Scientist: The target is the RelE/StbE replicon stabilization toxin from Methanosarcinales: MFEILFEKAALKFLSKLDTRNKQRILEAIEKLSEDPIPHDAKKIYGTREKLFRIRIGDFRVLYRIEYEEIIIIIVNIDSRKRVYREI

The starting nanobody, numbered sequentially along its chain, is: QVQLQESGGGLVQPGGSLRLSCAASGFTFDQFFPYWVRQAPEKGLEWVSTIGPLGDTKYYKDSVKGRFTVSRDNAKNTLYLQMNSLKPEDAAQYYCARGPGPITDADKLRYRGQGTQVTVSS

The two are predicted to dock like this:
């Protein structure tokens, strides 16, 4: 079973979320510990690192797997938010 | 090396309170999900509480909700468990651990401390 480590960018994004969405995302990330490459995970091509992505609603979680340490590293979390910016 | 060290256990009367502490070292504490588990004599490991890396998302076993409060101080690399209204069934060796969410099998916990004993006597 893999451990989960959050990089600072992912933590910063989580710190801005409401409790409900934070729980949804954390619950989905927790499942990676037992199934690091779930059926809906997509491998990201064109990078030196072997990166994967999962979607949770409007959110995307970017991660990598360090097999020697048996750790999943959550690299970033972002949103396909519909909120537009105003001045 | 990853180190976790529990403290704050002791003997209390039913209805009493204890505050457990867990000092973490050898890793970047604020990047992980720490949690509390407990084991009574001749019983399996029981999950008690989990706290998110930022300290504002908290999860509890139903039987301790409203009585126990988990918290963390990431500046001090410390995890806490405030236990109020203690009952005889809460008596156990308490461990802090890190890793993915609750695990009911102690042998699957990669990193846990040596534990601290909580005894509730009539």
């Amino acid at each position: 079973m893999f451990e989960i480590l959050f990089e600072k960018a992912a933590l910063k994004f989580l710190s801005k979320l409401d409790t409900r969405n934070k729980q949804r995302i954390l619950e989905a990330i927790e499942k990676l510990s037992e199934d690091p490459i779930p059926h809906d995970a997509k491998k990201i091509y064109g990078t030196r690192e072997k990166l994967f992505r999962i979607r949770i609603g409007d959110f995307r979680v970017l991660y990598r797997i360090e097999y020697e340490e048996i750790i999943i590293i959550i690299v970033n979390i972002d949103s396909r938010k519909r909120v537009y910016r105003e001045i | 090396q990853v180190q976790l060290q529990e403290s704050g256990g002791g003997l209390v009367q039913p209805g009493g309170s204890l505050r457990l502490s867990c000092a973490a070292s050898g890793f970047t504490f604020d990047q992980f999900f720490p949690y509390w588990v407990r084991q009574a004599p001749e019983k399996g490991l029981e999950w008690v509480s989990t706290i998110g890396p930022l300290g504002d998302t908290k999860y509890y076993k139903d039987s301790v909700k409203g009585r126990f409060t988990v918290s963390r101080d990431n500046a001090k690399n410390t995890l806490y468990l405030q236990m109020n209204s203690l009952k005889p069934e809460d008596a156990a060796q308490y461990y802090c651990a890190r890793g993915p969410g609750p695990i009911t099998d102690a042998d699957k916990l990669r990193y846990r401390g040596q534990g601290t004993q909580v005894t509730v006597s009539s």

Colleague: Every structure and effect here is a computed prediction, with no experimental confirmation.

Scientist: What happens with L54V in CDR2, plus R98K and P100L in CDR3?

Colleague: The predicted effect is negative. Originally, Leu54 rests against the target's Leu11, Leu14 and Ser15, Arg98 forms a salt bridge with target Glu3, and Pro100 covers the target's first three residues. The candidate has no reliable pose, so the loss cannot be traced to one change.

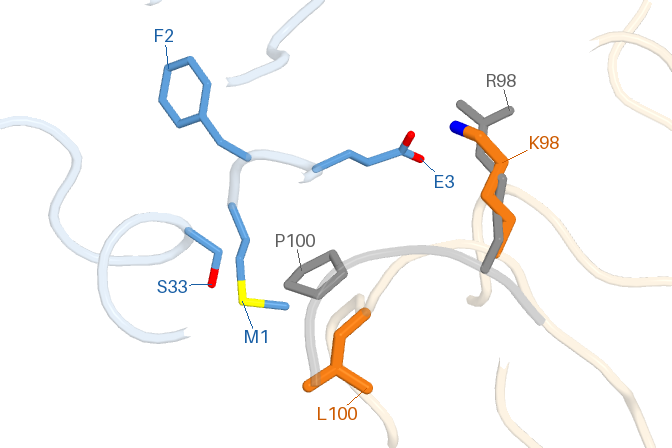
P100L and R98K on the earlier pose near target Met1, Phe2 and Glu3, with old side chains gray, new ones orange and target residues blue. These views use one predicted model apiece and draw its polar contacts as dashes; the text goes by what most predictions agree on, which may be fewer bonds.

Scientist: And G101R, in CDR3?

Colleague: It is predicted to strengthen binding. Gly101 only grazes target Glu30, whereas Arg101 lies against target Met1 and makes a backbone-to-backbone hydrogen bond with it. Nearby, the binder's Gly99 gains a backbone hydrogen bond to target Glu3, and Pro100 trades target Met1 and Phe2 for Ile70, suggesting that the loop settles differently. This becomes the parent sequence.

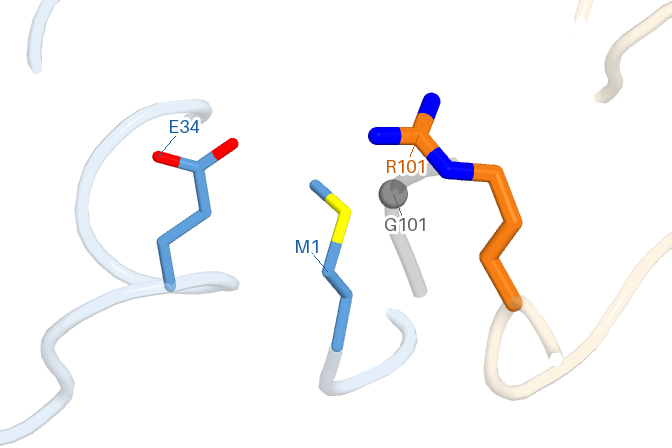
G101R near target Met1 and Glu34, with the old binder laid onto the new pose.

Scientist: What about Q31G and F33W in CDR1, together with R101G?

Colleague: That is predicted to destabilize the complex greatly. In the parent sequence, Gln31 hydrogen-bonds to the backbone of target Phe6, Phe33 sits against target Ile4, Phe6 and Glu30, and Arg101 holds target Met1. Glycines may loosen the loops and tryptophan may crowd its site, but there is no dependable pose to check.

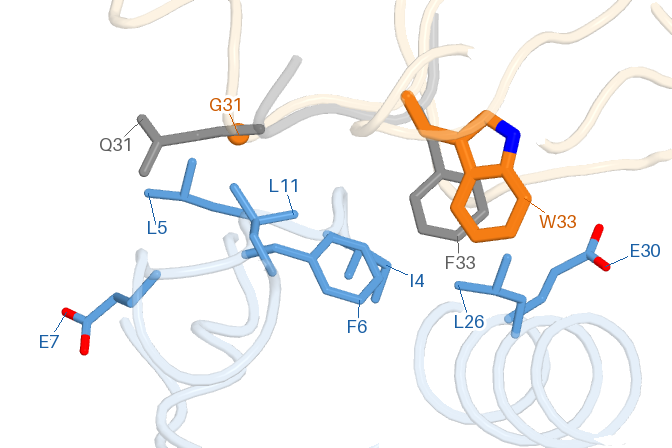
Q31G and F33W near target Ile4, Leu5, Phe6, Leu26 and Glu30.

Scientist: How do D30M, P53F and P100V fare, one in each CDR?

Colleague: They are computed to be strongly unfavorable, and the placement becomes uncertain. Beforehand, Asp30 only brushes target Lys8 and Leu11, Pro53 nestles against target Phe6 and Leu11, and Pro100 meets target Ile70. Replacing two rigid prolines could reshape both of their loops, though no change is isolated.

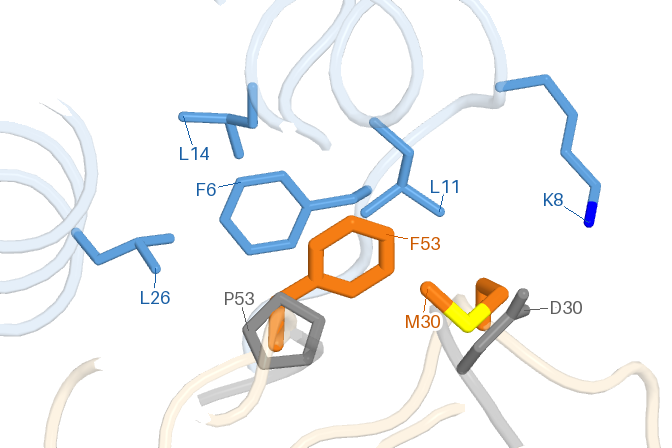
P53F and D30M on the earlier pose, near target Phe6, Lys8 and Leu11.

Scientist: What does I103T do in CDR3?

Colleague: The predicted effect is neutral. Ile103 has no consistent partner here, while Thr103 touches target Met1. That contact brings no clear benefit, so the parent sequence stays.

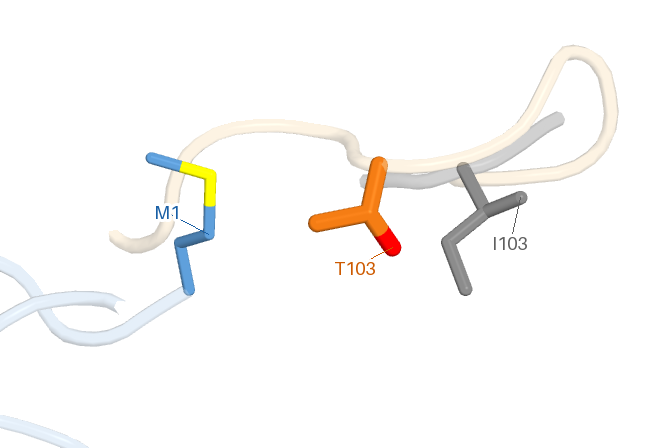
I103T beside target Met1.

Scientist: And Q31Y?

Colleague: Predicted binding is essentially unchanged, and Gln31 stays. Tyrosine keeps the backbone-to-backbone bond with target Phe6 and loses glutamine's additional hydrogen bond, but extends its packing to target Lys8 and Leu11. The broader contact may offset the lost bond.

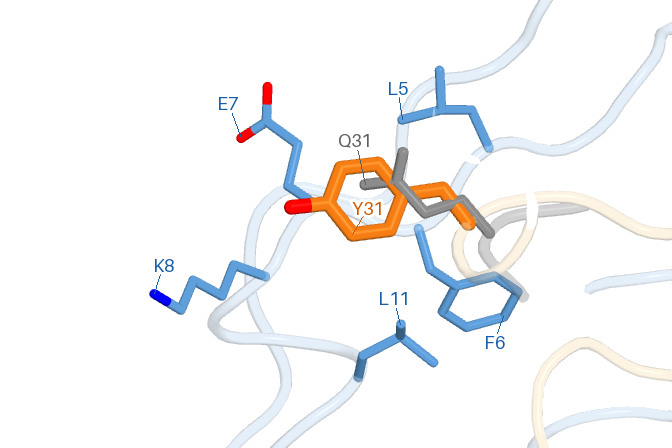
Q31Y near target Phe6, Lys8 and Leu11.

Scientist: What about tyrosine in CDR3, with R101Y?

Colleague: That is predicted to weaken binding. Arg101 supplies both packing and a backbone hydrogen bond at target Met1, which Tyr101 hardly reaches. Even a backbone bond can depend on the side chain, probably through how it positions the loop.

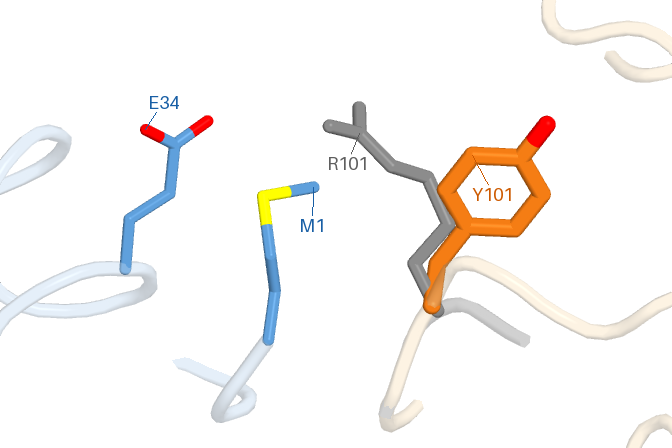
R101Y near target Met1 and Glu34.

Scientist: How about D30E in CDR1 with K58T in CDR2?

Colleague: The predicted effect is positive, and both join the parent sequence. The contacts do not explain it. Asp30 skims target Lys8 and Leu11, Glu30 skims only Leu11, and neither lysine nor threonine at binder position 58 has a lasting target contact.

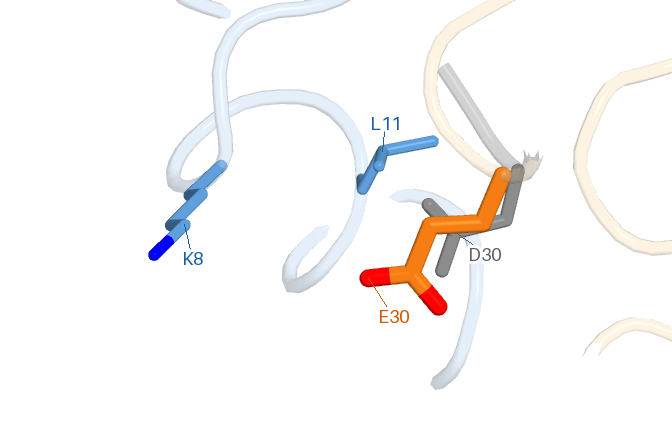
D30E near target Lys8 and Leu11.

Scientist: What does R101G do on its own?

Colleague: It is predicted to diminish binding sharply. Glycine loses the packing and backbone bond at target Met1, leaving faint contact with Met1 and Ser33, and the binder's Pro100 comes off target Ile70. In this parent sequence, Arg101 seems to anchor CDR3.

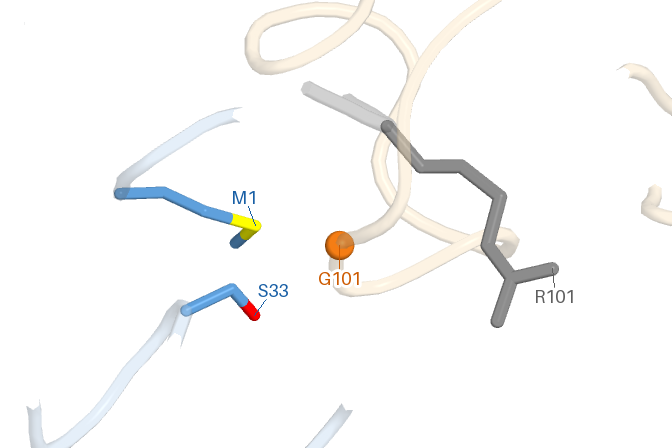
R101G near target Met1 and Ser33, with the old binder laid onto the new pose.

Scientist: And G99R, in the same loop?

Colleague: It is predicted to stabilize the complex and is carried forward. Gly99 offers target Glu3 just a backbone hydrogen bond. Arg99 forms a salt bridge with Glu3, lies against it and target Met1, and hydrogen-bonds to Met1's backbone. A second positive charge plausibly suits this acidic spot.

Elsewhere, the binder's Phe32 gains target Ile71, while Phe33 and Tyr35 engage target Glu30. In exchange, Phe32, Pro100 and Arg110 let go of target Glu3, Ile70 and Glu69, respectively.

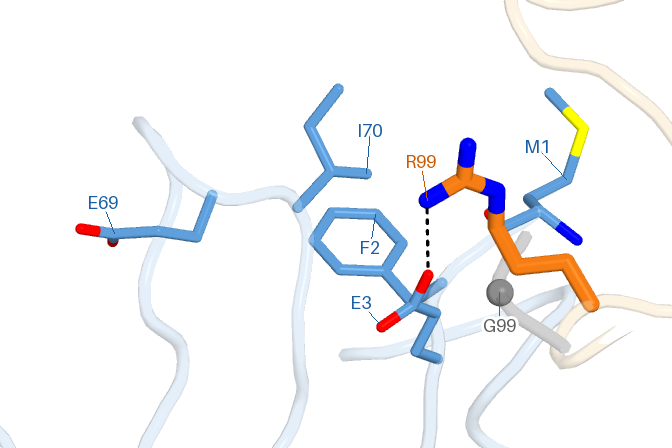
G99R near target Met1, Glu3, Glu69 and Ile70, with the old binder laid onto the new pose.

Scientist: What comes of Q31V, P102A and I103F?

Colleague: The predicted effect is strongly negative, with no trustworthy pose. In the parent sequence, Gln31 lies on target Leu5 and bonds to the backbone of target Phe6, Pro102 has no regular partner, and Ile103 contacts target Met1 and Ile70. Valine cannot make side-chain hydrogen bonds, but the two CDR3 changes could matter as much.

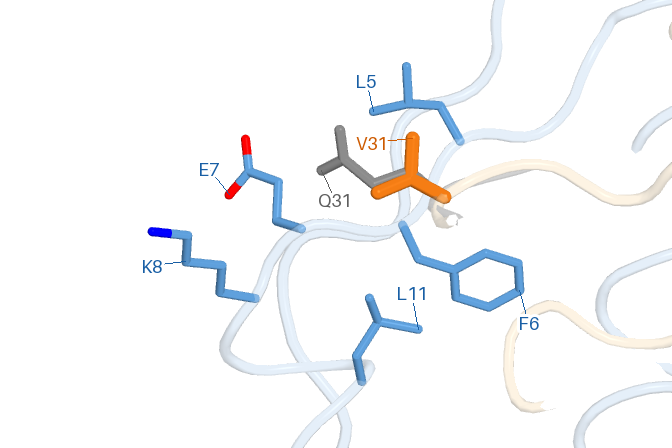
Q31V near target Leu5, Phe6 and Glu7.

Scientist: And P34M in CDR1, combined with R101G and I103T?

Colleague: Together they are predicted to boost binding, giving a new parent sequence. Binder position 34 has no persistent target contact either way. Arg101, by now salt-bridged to target Glu34, gives way to a glycine that grazes target Met1, and Thr103 touches target Met1 and Ile70 more lightly than isoleucine does.

Some packing is lost elsewhere, but Phe33 gains a backbone-to-backbone bond with target Ile4, and Arg99 bonds to the backbone of target Ile70. Arg99 may have taken over anchoring CDR3, which would explain why Gly101 is now tolerated. No single change can be credited.

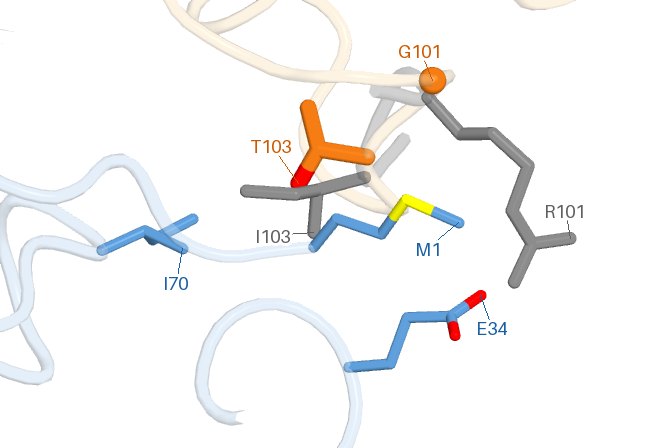
I103T and R101G near target Met1, Glu34 and Ile70.

Scientist: What about Y35I in CDR1 and D56N in CDR2?

Colleague: The pair is computed to be highly unfavorable. Isoleucine loses Tyr35's hydrogen bond to target Glu30. Asn56 still touches target Lys22, but a hydrogen bond replaces aspartate's salt bridge. The binder's Phe33 and Tyr59 also lose their bonds to the target backbone. The missing hydroxyl, the missing charge or both could be responsible.

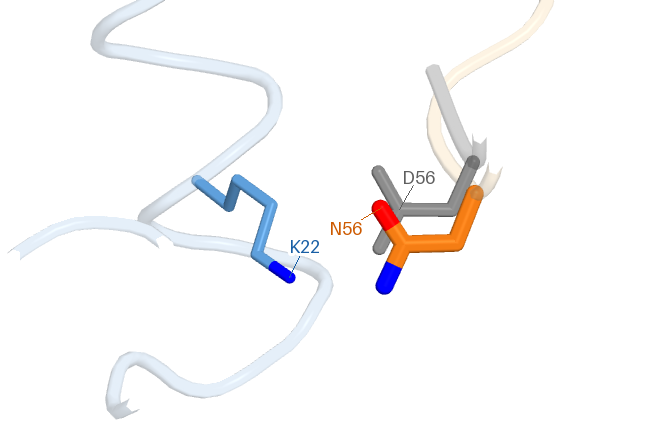
D56N beside target Lys22.

Scientist: How do L54G and T57D fare in CDR2?

Colleague: They are predicted to weaken binding greatly. Leu54 lies against target Leu14, Ser15 and Lys22, and Thr57 against target Gln23 and Leu26, all in helices. Neither replacement keeps a steady contact, and the binder shifts. Glycine removes nonpolar surface, while aspartate is probably a poor neighbor for target Leu26.

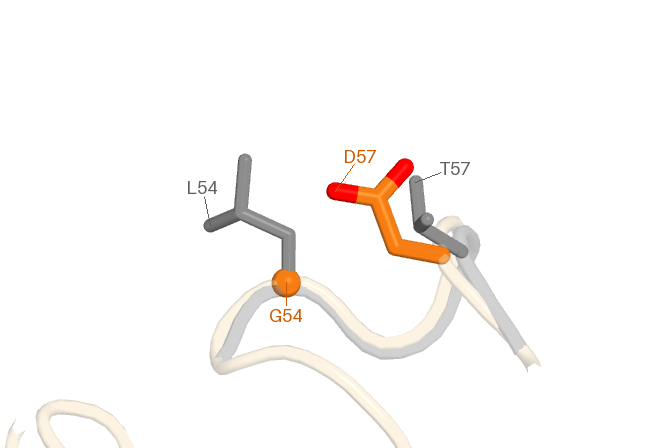
T57D and L54G, with the old binder laid onto the new pose.

Scientist: And P53F with Y59Q, also in CDR2?

Colleague: This candidate is predicted to destabilize the complex severely and cannot be placed reliably. Pro53 ordinarily fits against target Phe6 and Leu11, while Tyr59 rests on target Glu27 and bonds to its backbone. Both candidates containing Phe53 fare badly, hinting at limited room, but each carries other changes.

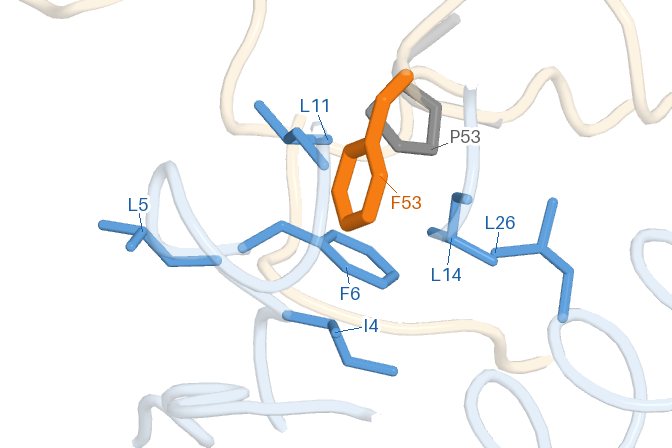
P53F on the earlier pose, near target Phe6, Leu11, Leu14 and Leu26.

Scientist: What does T103S do?

Colleague: It is computed to be neutral, so Thr103 stays. Threonine skims target Met1 and Ile70, and serine settles against Ile70. Threonine's extra methyl group appears to matter little.

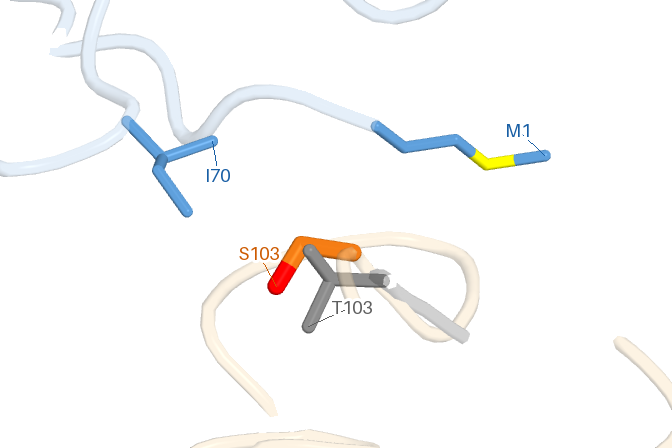
T103S near target Met1 and Ile70.

Scientist: And R98Y?

Colleague: The predicted effect is large and negative. Arg98 lies along target Glu3 and forms a salt bridge that neutral tyrosine cannot. No convincing pose emerges, but this single change suggests that Arg98 matters even with Arg99 beside it.

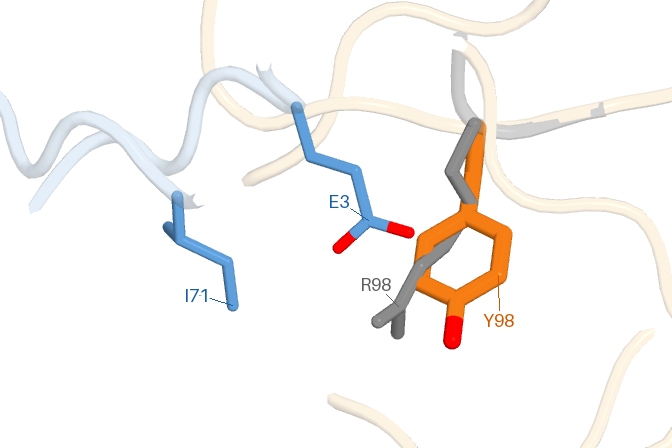
R98Y on the earlier pose, near target Glu3 and Ile71.

Scientist: What about F32M in CDR1?

Colleague: Predicted binding stays about level, and Phe32 remains. Methionine preserves the contact with target Leu5 and adds target Glu3, while the binder's Phe33 loses its backbone bond to target Ile4. A flexible nonpolar side chain apparently serves about as well as the ring.

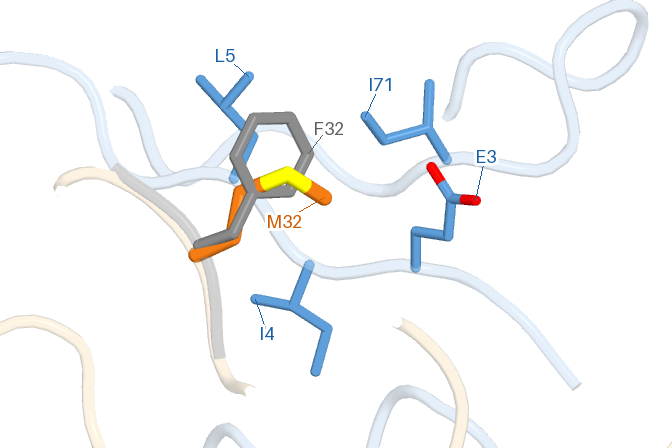
F32M near target Glu3, Ile4, Leu5 and Ile71.

Scientist: Which candidate is best overall?

Colleague: The one carrying D30E, P34M, K58T, G99R and I103T, with position 101 back at glycine. It is computed to be far more favorable than the start, with a confidently predicted interface: QVQLQESGGGLVQPGGSLRLSCAASGFTFEQFFMYWVRQAPEKGLEWVSTIGPLGDTTYYKDSVKGRFTVSRDNAKNTLYLQMNSLKPEDAAQYYCARRPGPTTDADKLRYRGQGTQVTVSS

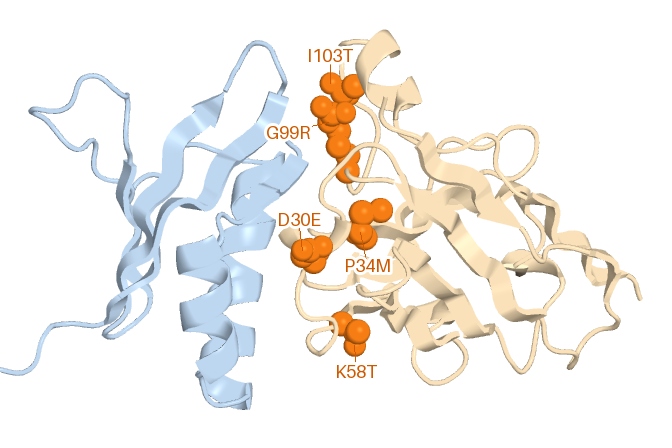
The whole final complex, with the target pale blue, the binder pale orange and side chains that differ from the start as orange spheres.

Scientist: So what does this target want from a binder?

Colleague: In CDR3, the predictions favor arginines at 98 and 99, both pairing with target Glu3, with Arg99 also bonding to the backbone of target Met1, Glu69 and Ile70. In CDR1, they favor backbone bonds from Gln31 and Phe33 to the target strand at Phe6 and Ile4, nonpolar side chains at 32 and 33, and Tyr35 bonding to target Glu30. In CDR2, they favor compact Pro53, nonpolar Leu54, uncharged Thr57 and aromatic Tyr59 against the target helices, with acidic Asp56 facing target Lys22.

Binder position 31 tolerates tyrosine, 32 methionine and 103 small polar residues. The predictions argue against tyrosine at 98 and against replacing Arg101 while Arg99 is absent. They also disfavor stripping CDR2's packing, enlarging position 53 or giving up the polar contacts at 35 and 56, though those warnings rest on combined changes.